Scientist: The target is a bacterial DUF1353 domain-containing protein: MWITDVHVTDVDGSFGDFMLEEALVYMDGNDKEWITPPLFVSDLSSIPALLRPFIPKTILGKAPWLHDYLYRTQPEGVTRKRADQLFKEGALDEGMPHWKSHIMYRGLRLGGWMAWRKNKKLISSGVA

The starting nanobody, numbered sequentially along its chain, is: EVQLVESGGGLVQAGGSLRLSCVASGITIEGHELAWYRQPPGNERDWVATIYLDKTAYADSVKGRFTVSRDNAKNTLYLQMNSLEPEDTATYYCWDYDALIWGQGTLVTVSS

Modelled complex:
């Protein structure tokens, strides 16, 4: 269940990056709160390019923001599978048709691992 | 080698203040989106504050008490913590969203 709406600003007119103006809050089915902090900047690149046409261009999706945040920060105890499940749950909760959410989920399972691995490798290399 | 090193943690009484520092080496933090996170004992790492360009944001639990800032000339991120409460006890980490680097953490203990 989405507690908040998405409010974004285009960063420096670049048209590639957007910034959250307010926190984005999702409550999952186990009553766990997932917070994407305000000021988080993203181009939503955690979603493979082949899947992006399935996301409505006229609606700023909430699920893509949480998904990108989890792929970027990889919090302790959060797997790539769990992040992809949260995309599916969040997309359904914001009105994505079941057939489309299933296709998106399957696509993320098959194609999201490169972004996750790249980010994990970068995060690990920064540990002294 | 790229790293972020936090300092300034310690033991303080409730109502007290501390200033945390996060010094970057091997990268320049100017223009980067930077944040503080904290991990209370036995709990998950929680977002505390973010600074990007001239904008700042805070978690509700610290708003009005904590101030994030940076000094680009010193390549350093700061967290000024005032009116500390026992619930603020945690290991504090700095994070660079652009470089995807965590600091090692600095422990803050607030006694009642």

Colleague: All structures and effects here come from computational prediction, with nothing measured in a lab.

Scientist: What do E33H in CDR1 and Y97F in CDR3 do to the starting template?

Colleague: They give a predicted loss. The binder's Glu33 hydrogen-bonds to the backbone of target Val41, whereas histidine only rests against that residue. Phe97 keeps the tyrosine's packing on target Phe40 and Tyr69 and adds a backbone hydrogen bond to Arg72, but binder Trp95 leaves target Thr73. The missing Val41 bond may be the cost.

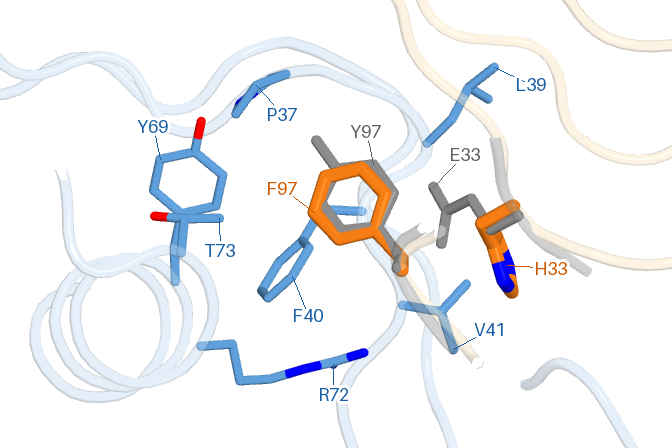
Y97F and E33H near target Phe40, Val41 and Tyr69, with old side chains gray, new ones orange and target residues blue. The close-ups each come from a single predicted structure, whose polar contacts are dashed; the text follows the consensus of the predictions, so the two can differ.

Scientist: And A57V in CDR2 with Y97D?

Colleague: Predicted affinity decreases sharply, and the binder has no reliable placement. Its Ala57 sits against target Pro38 and Leu39, where valine may be crowded. Aspartate at 97 replaces a packing ring with a charge that is probably costly to bury.

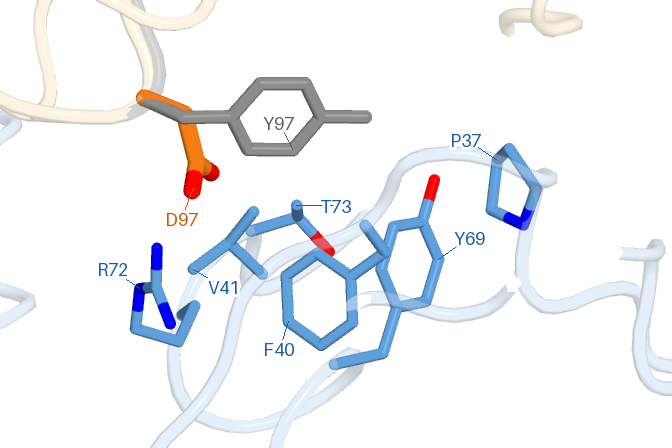
Y97D, laid onto the earlier design's pose, near target Phe40 and Tyr69.

Scientist: What about K55R in CDR2 with Y97V?

Colleague: The calculation disfavors them, leaving the binding mode uncertain. The binder's Lys55 lies along target Met19 and Leu39. Arginine preserves its charge and reach, so I suspect valine, which is short for covering target Phe40 and Tyr69.

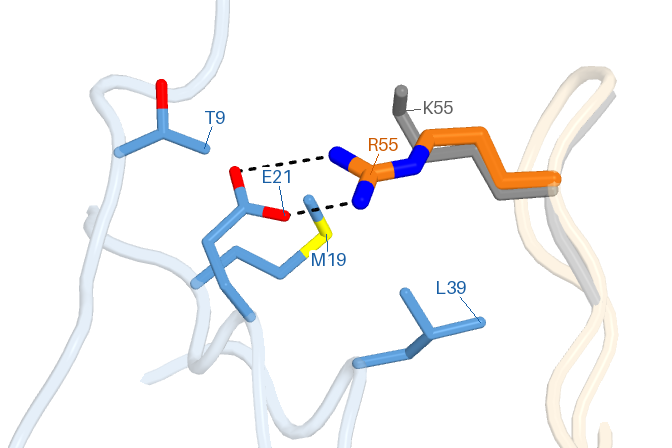
K55R near target Met19, Glu21 and Leu39.

Scientist: How do E33W and, in CDR3, I101N fare?

Colleague: They make a much poorer predicted binder, with no dependable pose. Tryptophan is bulky and cannot accept hydrogen bonds as glutamate can. Asparagine puts a polar group where binder Ile101 covers target Gly126. Either could be responsible.

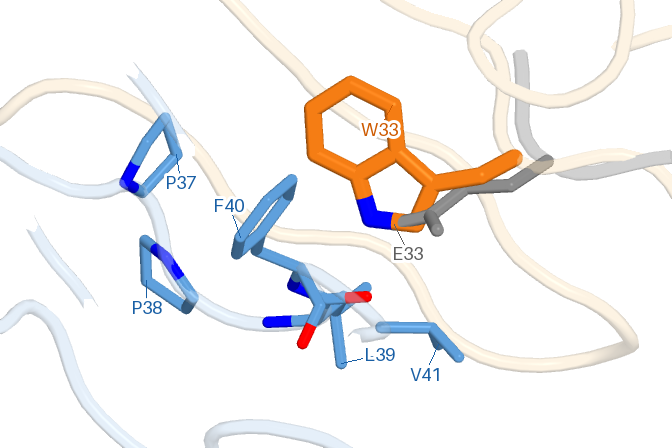
E33W near target Leu39, Phe40 and Val41.

Scientist: Suppose CDR2 takes two serines, T50S and A57S?

Colleague: That is a large predicted loss, and the complex is unresolved. The binder's Thr50 and Ala57 both touch target Leu39. Removing a methyl from one and adding a hydroxyl to the other probably spoils a nonpolar patch.

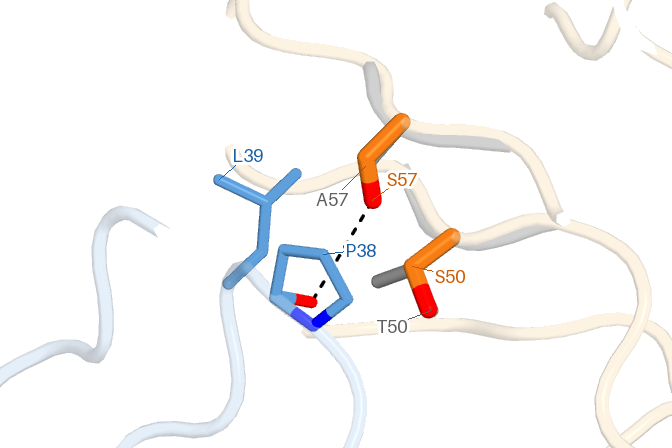
A57S and T50S near target Pro38 and Leu39.

Scientist: What happens with Y97F and L100I, both in CDR3?

Colleague: Predicted affinity increases, and this becomes the template. Phe97 retains target Phe40 and Tyr69, so the hydroxyl seems dispensable. Leu100 touches target Asn119 and Leu122, while isoleucine also reaches Arg72 and Ile123, suggesting that its branching fits these helices better. Binder Glu33 gains packing and a backbone hydrogen bond at target Phe40, and binder Trp95 meets Arg72. Neither mutation is tested alone.

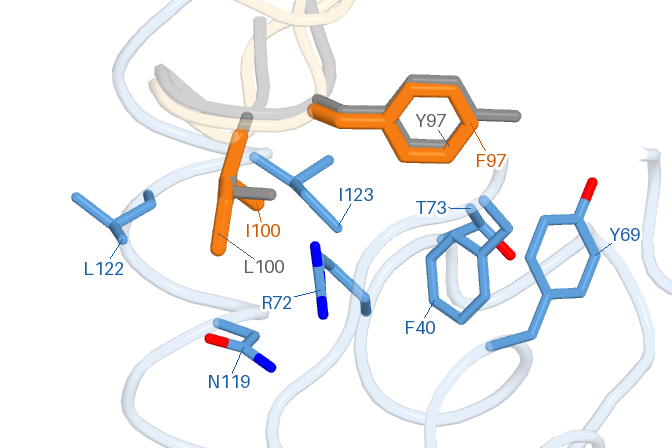
L100I and Y97F near target Phe40, Tyr69, Arg72, Leu122 and Ile123.

Scientist: From there, Y52W in CDR2 with I101Y?

Colleague: They are predicted to weaken binding greatly, and no clear pose emerges. The binder's Tyr52 fits against target Val11, Met19 and Val41, and its Ile101 against Gly126. Larger side chains may overfill either site.

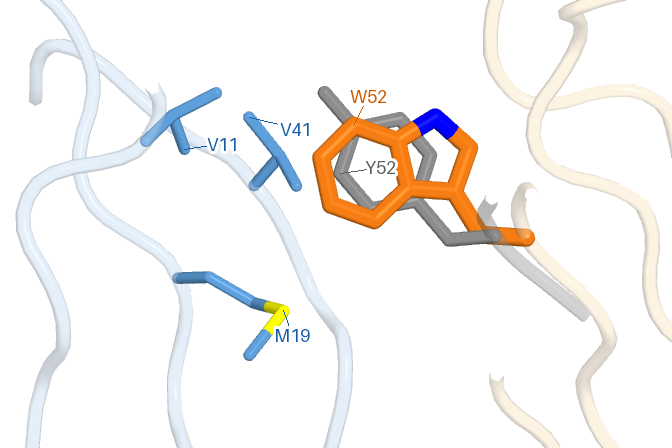
Y52W near target Val11, Met19 and Val41.

Scientist: And E33I with Y52V?

Colleague: The calculation strongly disfavors the pair and cannot place the binder reliably. Isoleucine's side chain cannot replace Glu33's hydrogen bonds to the backbone of target Phe40 and Val41, and valine probably falls short of the surface Tyr52 covers.

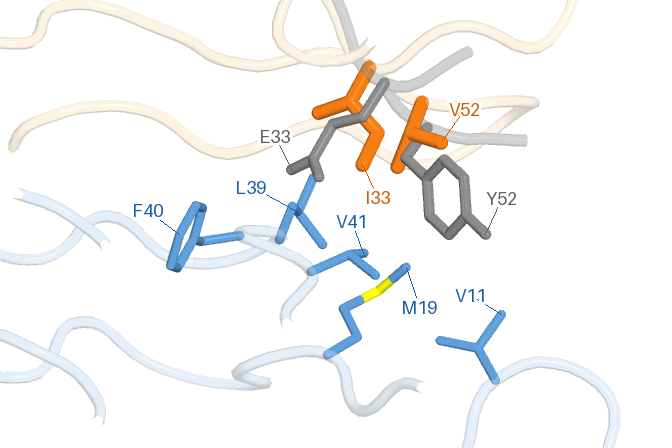
E33I and Y52V near target Val11, Met19, Phe40 and Val41.

Scientist: What about E33M with A99G in CDR3?

Colleague: Predicted affinity falls steeply, with the pose in doubt. Methionine has glutamate's reach but lacks its hydrogen-bonding oxygens. Binder Ala99 only grazes target Leu122, though glycine could loosen the loop.

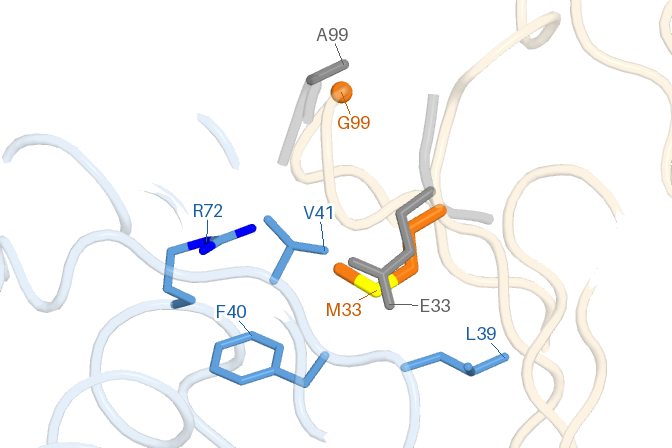
E33M and A99G near target Phe40, Val41 and Arg72.

Scientist: How does CDR3 take I100E and I101S?

Colleague: The result is a far poorer predicted binder, without a trustworthy pose. These isoleucines cover target residues including Leu122, Ile123 and Gly126. Polar replacements presumably give up that packing, even with target Arg72 nearby as a possible partner for glutamate.

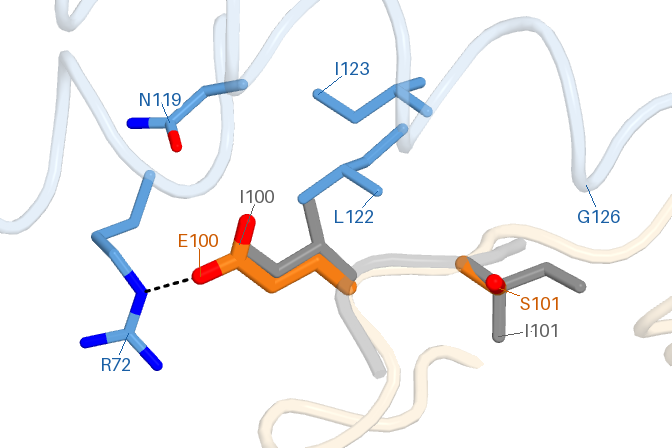
I100E and I101S near target Arg72, Leu122, Ile123 and Gly126.

Scientist: What comes of E33N with K55R?

Colleague: A predicted gain, and both enter the template. Asn33 hydrogen-bonds to the backbone of target Leu39 and Val41, where glutamate uses Phe40 and Val41. An amide both donates and accepts, which suits an exposed strand edge. Arg55 gives up target Met19, keeps Leu39 and forms a salt bridge with Glu21. Either may contribute, and valine now looks the likelier problem in the earlier K55R round.

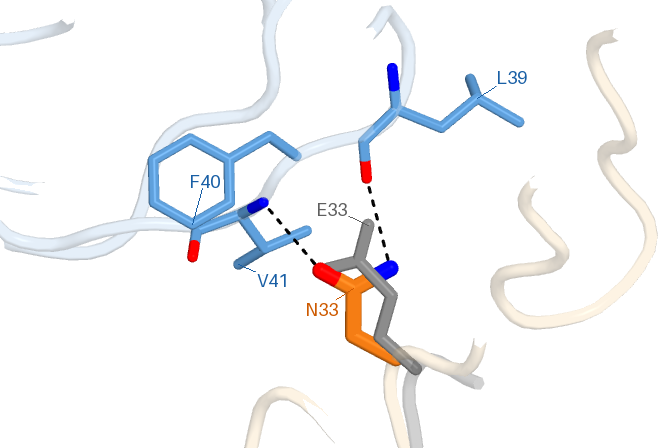
E33N near target Leu39, Phe40 and Val41.

Scientist: And then R55M with F97L?

Colleague: Predicted affinity decreases substantially. Met55 touches target Met19 and Leu39 but cannot make the Glu21 salt bridge. Leu97 contacts target Phe40, Val41 and Arg72, with a backbone hydrogen bond to the last, but loses Tyr69. Binder Asn33 also leaves Val41, and binder Ile100 leaves Arg72. A new contact between binder Trp102 and target Ile123 apparently cannot compensate.

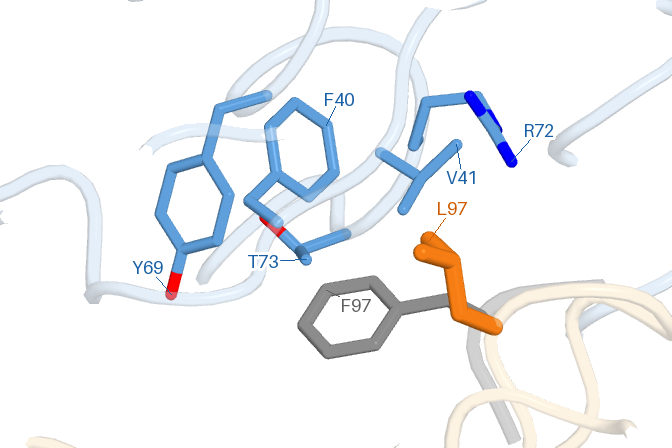
F97L near target Phe40, Val41, Tyr69 and Arg72.

Scientist: What do N33Q and T50F do?

Colleague: They are heavily disfavored by the calculation, which finds no convincing arrangement. Glutamine's extra carbon may misalign the amide with the target backbone, and phenylalanine may not fit where binder Thr50 meets target Leu39.

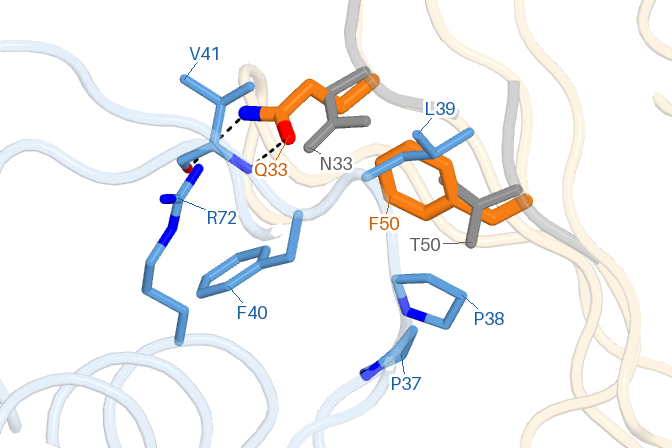
N33Q and T50F near target Pro38, Leu39 and Val41.

Scientist: How about A57M with F97D?

Colleague: That brings a major predicted loss and an undetermined pose. As with the earlier aspartate, a charge replaces the ring against target Phe40 and Tyr69. But binder position 57 again grows at the same time, beside target Pro38 and Leu39, so the causes stay entangled.

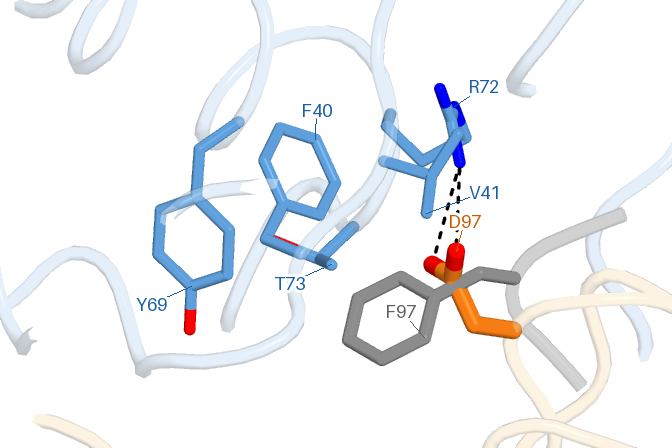
F97D near target Phe40, Tyr69 and Arg72.

Scientist: And Y52P with I100V?

Colleague: These are predicted to weaken binding considerably. Pro52 touches target Met19 and Leu39 but loses the tyrosine's Val11 and Val41 contacts. The shorter Val100 gains a backbone-to-backbone hydrogen bond with target Ile123 but misses Arg72. Binder Trp102 picks up Ile123, while binder Asn33 loses Val41, so shrinking these side chains may unsettle neighboring contacts.

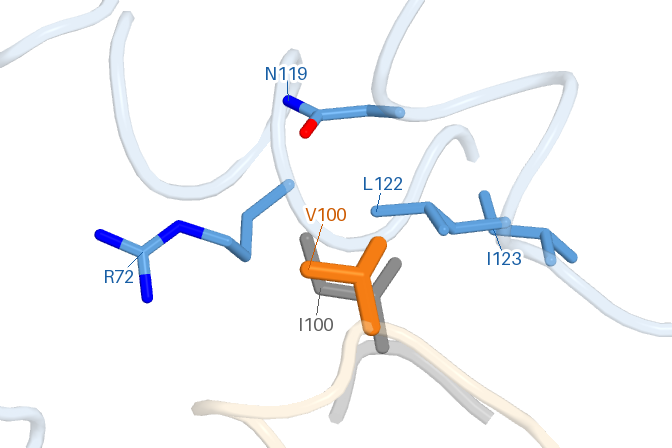
I100V near target Arg72, Asn119, Leu122 and Ile123.

Scientist: What is the effect of A57K with A99P?

Colleague: A large predicted loss. Lys57 keeps alanine's contacts with target Pro38 and Leu39 and even adds a salt bridge to Glu22. Pro99 loses the faint touch on target Leu122, binder Ile101 leaves Gly126, and binder Trp102 meets Val127. Proline may be distorting CDR3, though lysine cannot be cleared.

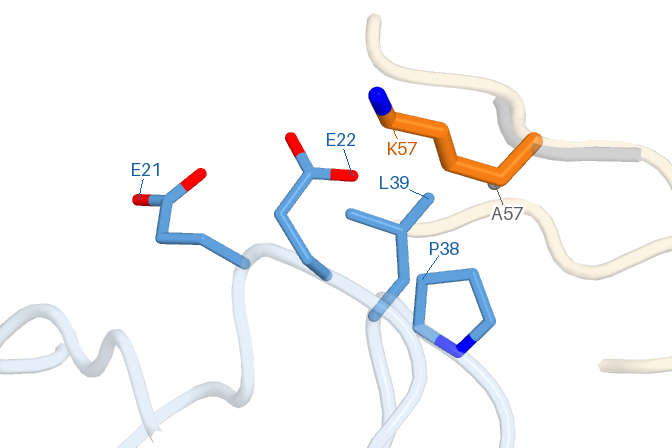
A57K near target Glu22, Pro38 and Leu39.

Scientist: What about L53G and T56H in CDR2?

Colleague: The calculation favors them, and the template takes both. Neither leucine nor glycine at 53 has a stable target contact, and histidine at 56, like threonine, merely brushes target Leu39. The contacts don't explain the gain, though glycine might ease the loop's turn.

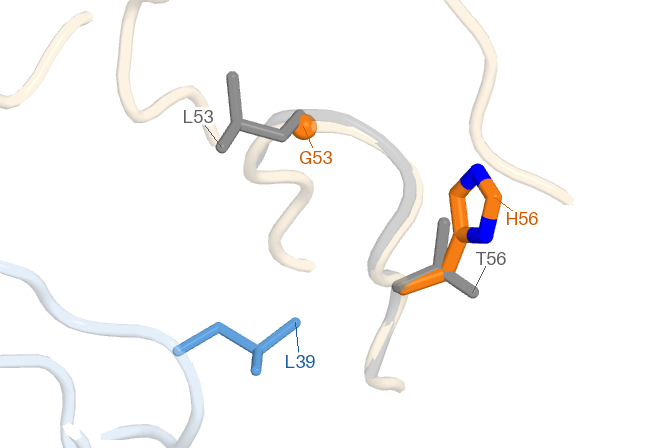
T56H and L53G near target Leu39.

Scientist: And Y52N with I100H?

Colleague: Predicted affinity drops a long way. Asn52 packs against target Leu39 and hydrogen-bonds to its backbone, but abandons Val11 and Val41. His100 retains only target Leu122, losing Arg72, Asn119 and Ile123. Binder Asn33 loses Val41, and binder Trp95 loses Arg72. The new polar bond seems a poor trade for that packing.

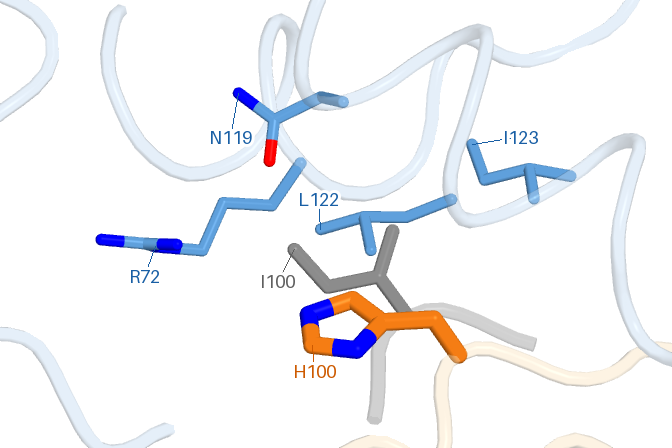
I100H near target Arg72, Asn119, Leu122 and Ile123.

Scientist: Which design comes out best overall?

Colleague: The template carrying E33N, L53G, K55R, T56H, Y97F and L100I, a far better predicted binder than the start, with a confidently modelled interface: EVQLVESGGGLVQAGGSLRLSCVASGITIEGHNLAWYRQPPGNERDWVATIYGDRHAYADSVKGRFTVSRDNAKNTLYLQMNSLEPEDTATYYCWDFDAIIWGQGTLVTVSS

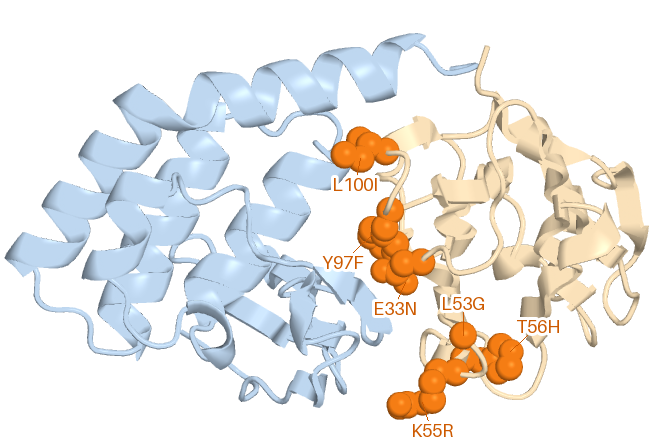
The whole final complex, with the target pale blue, the binder pale orange and side chains that differ from the start as orange spheres.

Scientist: So what does this target want from a binder?

Colleague: Along the target strand holding Leu39 to Val41, the predictions favor a hydrogen-bonding side chain at binder position 33, asparagine in the best design. Around it they favor compact Thr50 and Ala57, Tyr52 over target Val11 and Val41, and Arg55 paired with target Glu21. Against the target's helices, they favor an aromatic ring at 97 and isoleucine at 100, supported by binder Trp95 and Ile101.

The framework contributes too, although it is never varied: binder Tyr37 hydrogen-bonds to target Tyr69, Glu44 pairs with target Lys32, and Trp47 rests on target Pro37 and Pro38.

Because every round pairs two mutations, the warnings are inferences. The predictions disfavor designs with nonpolar or bulky residues at 33, replacements for Tyr52, smaller side chains at 97, polar ones at 100, or glycine or proline at 99. A new salt bridge or hydrogen bond is not enough when established contacts are lost elsewhere.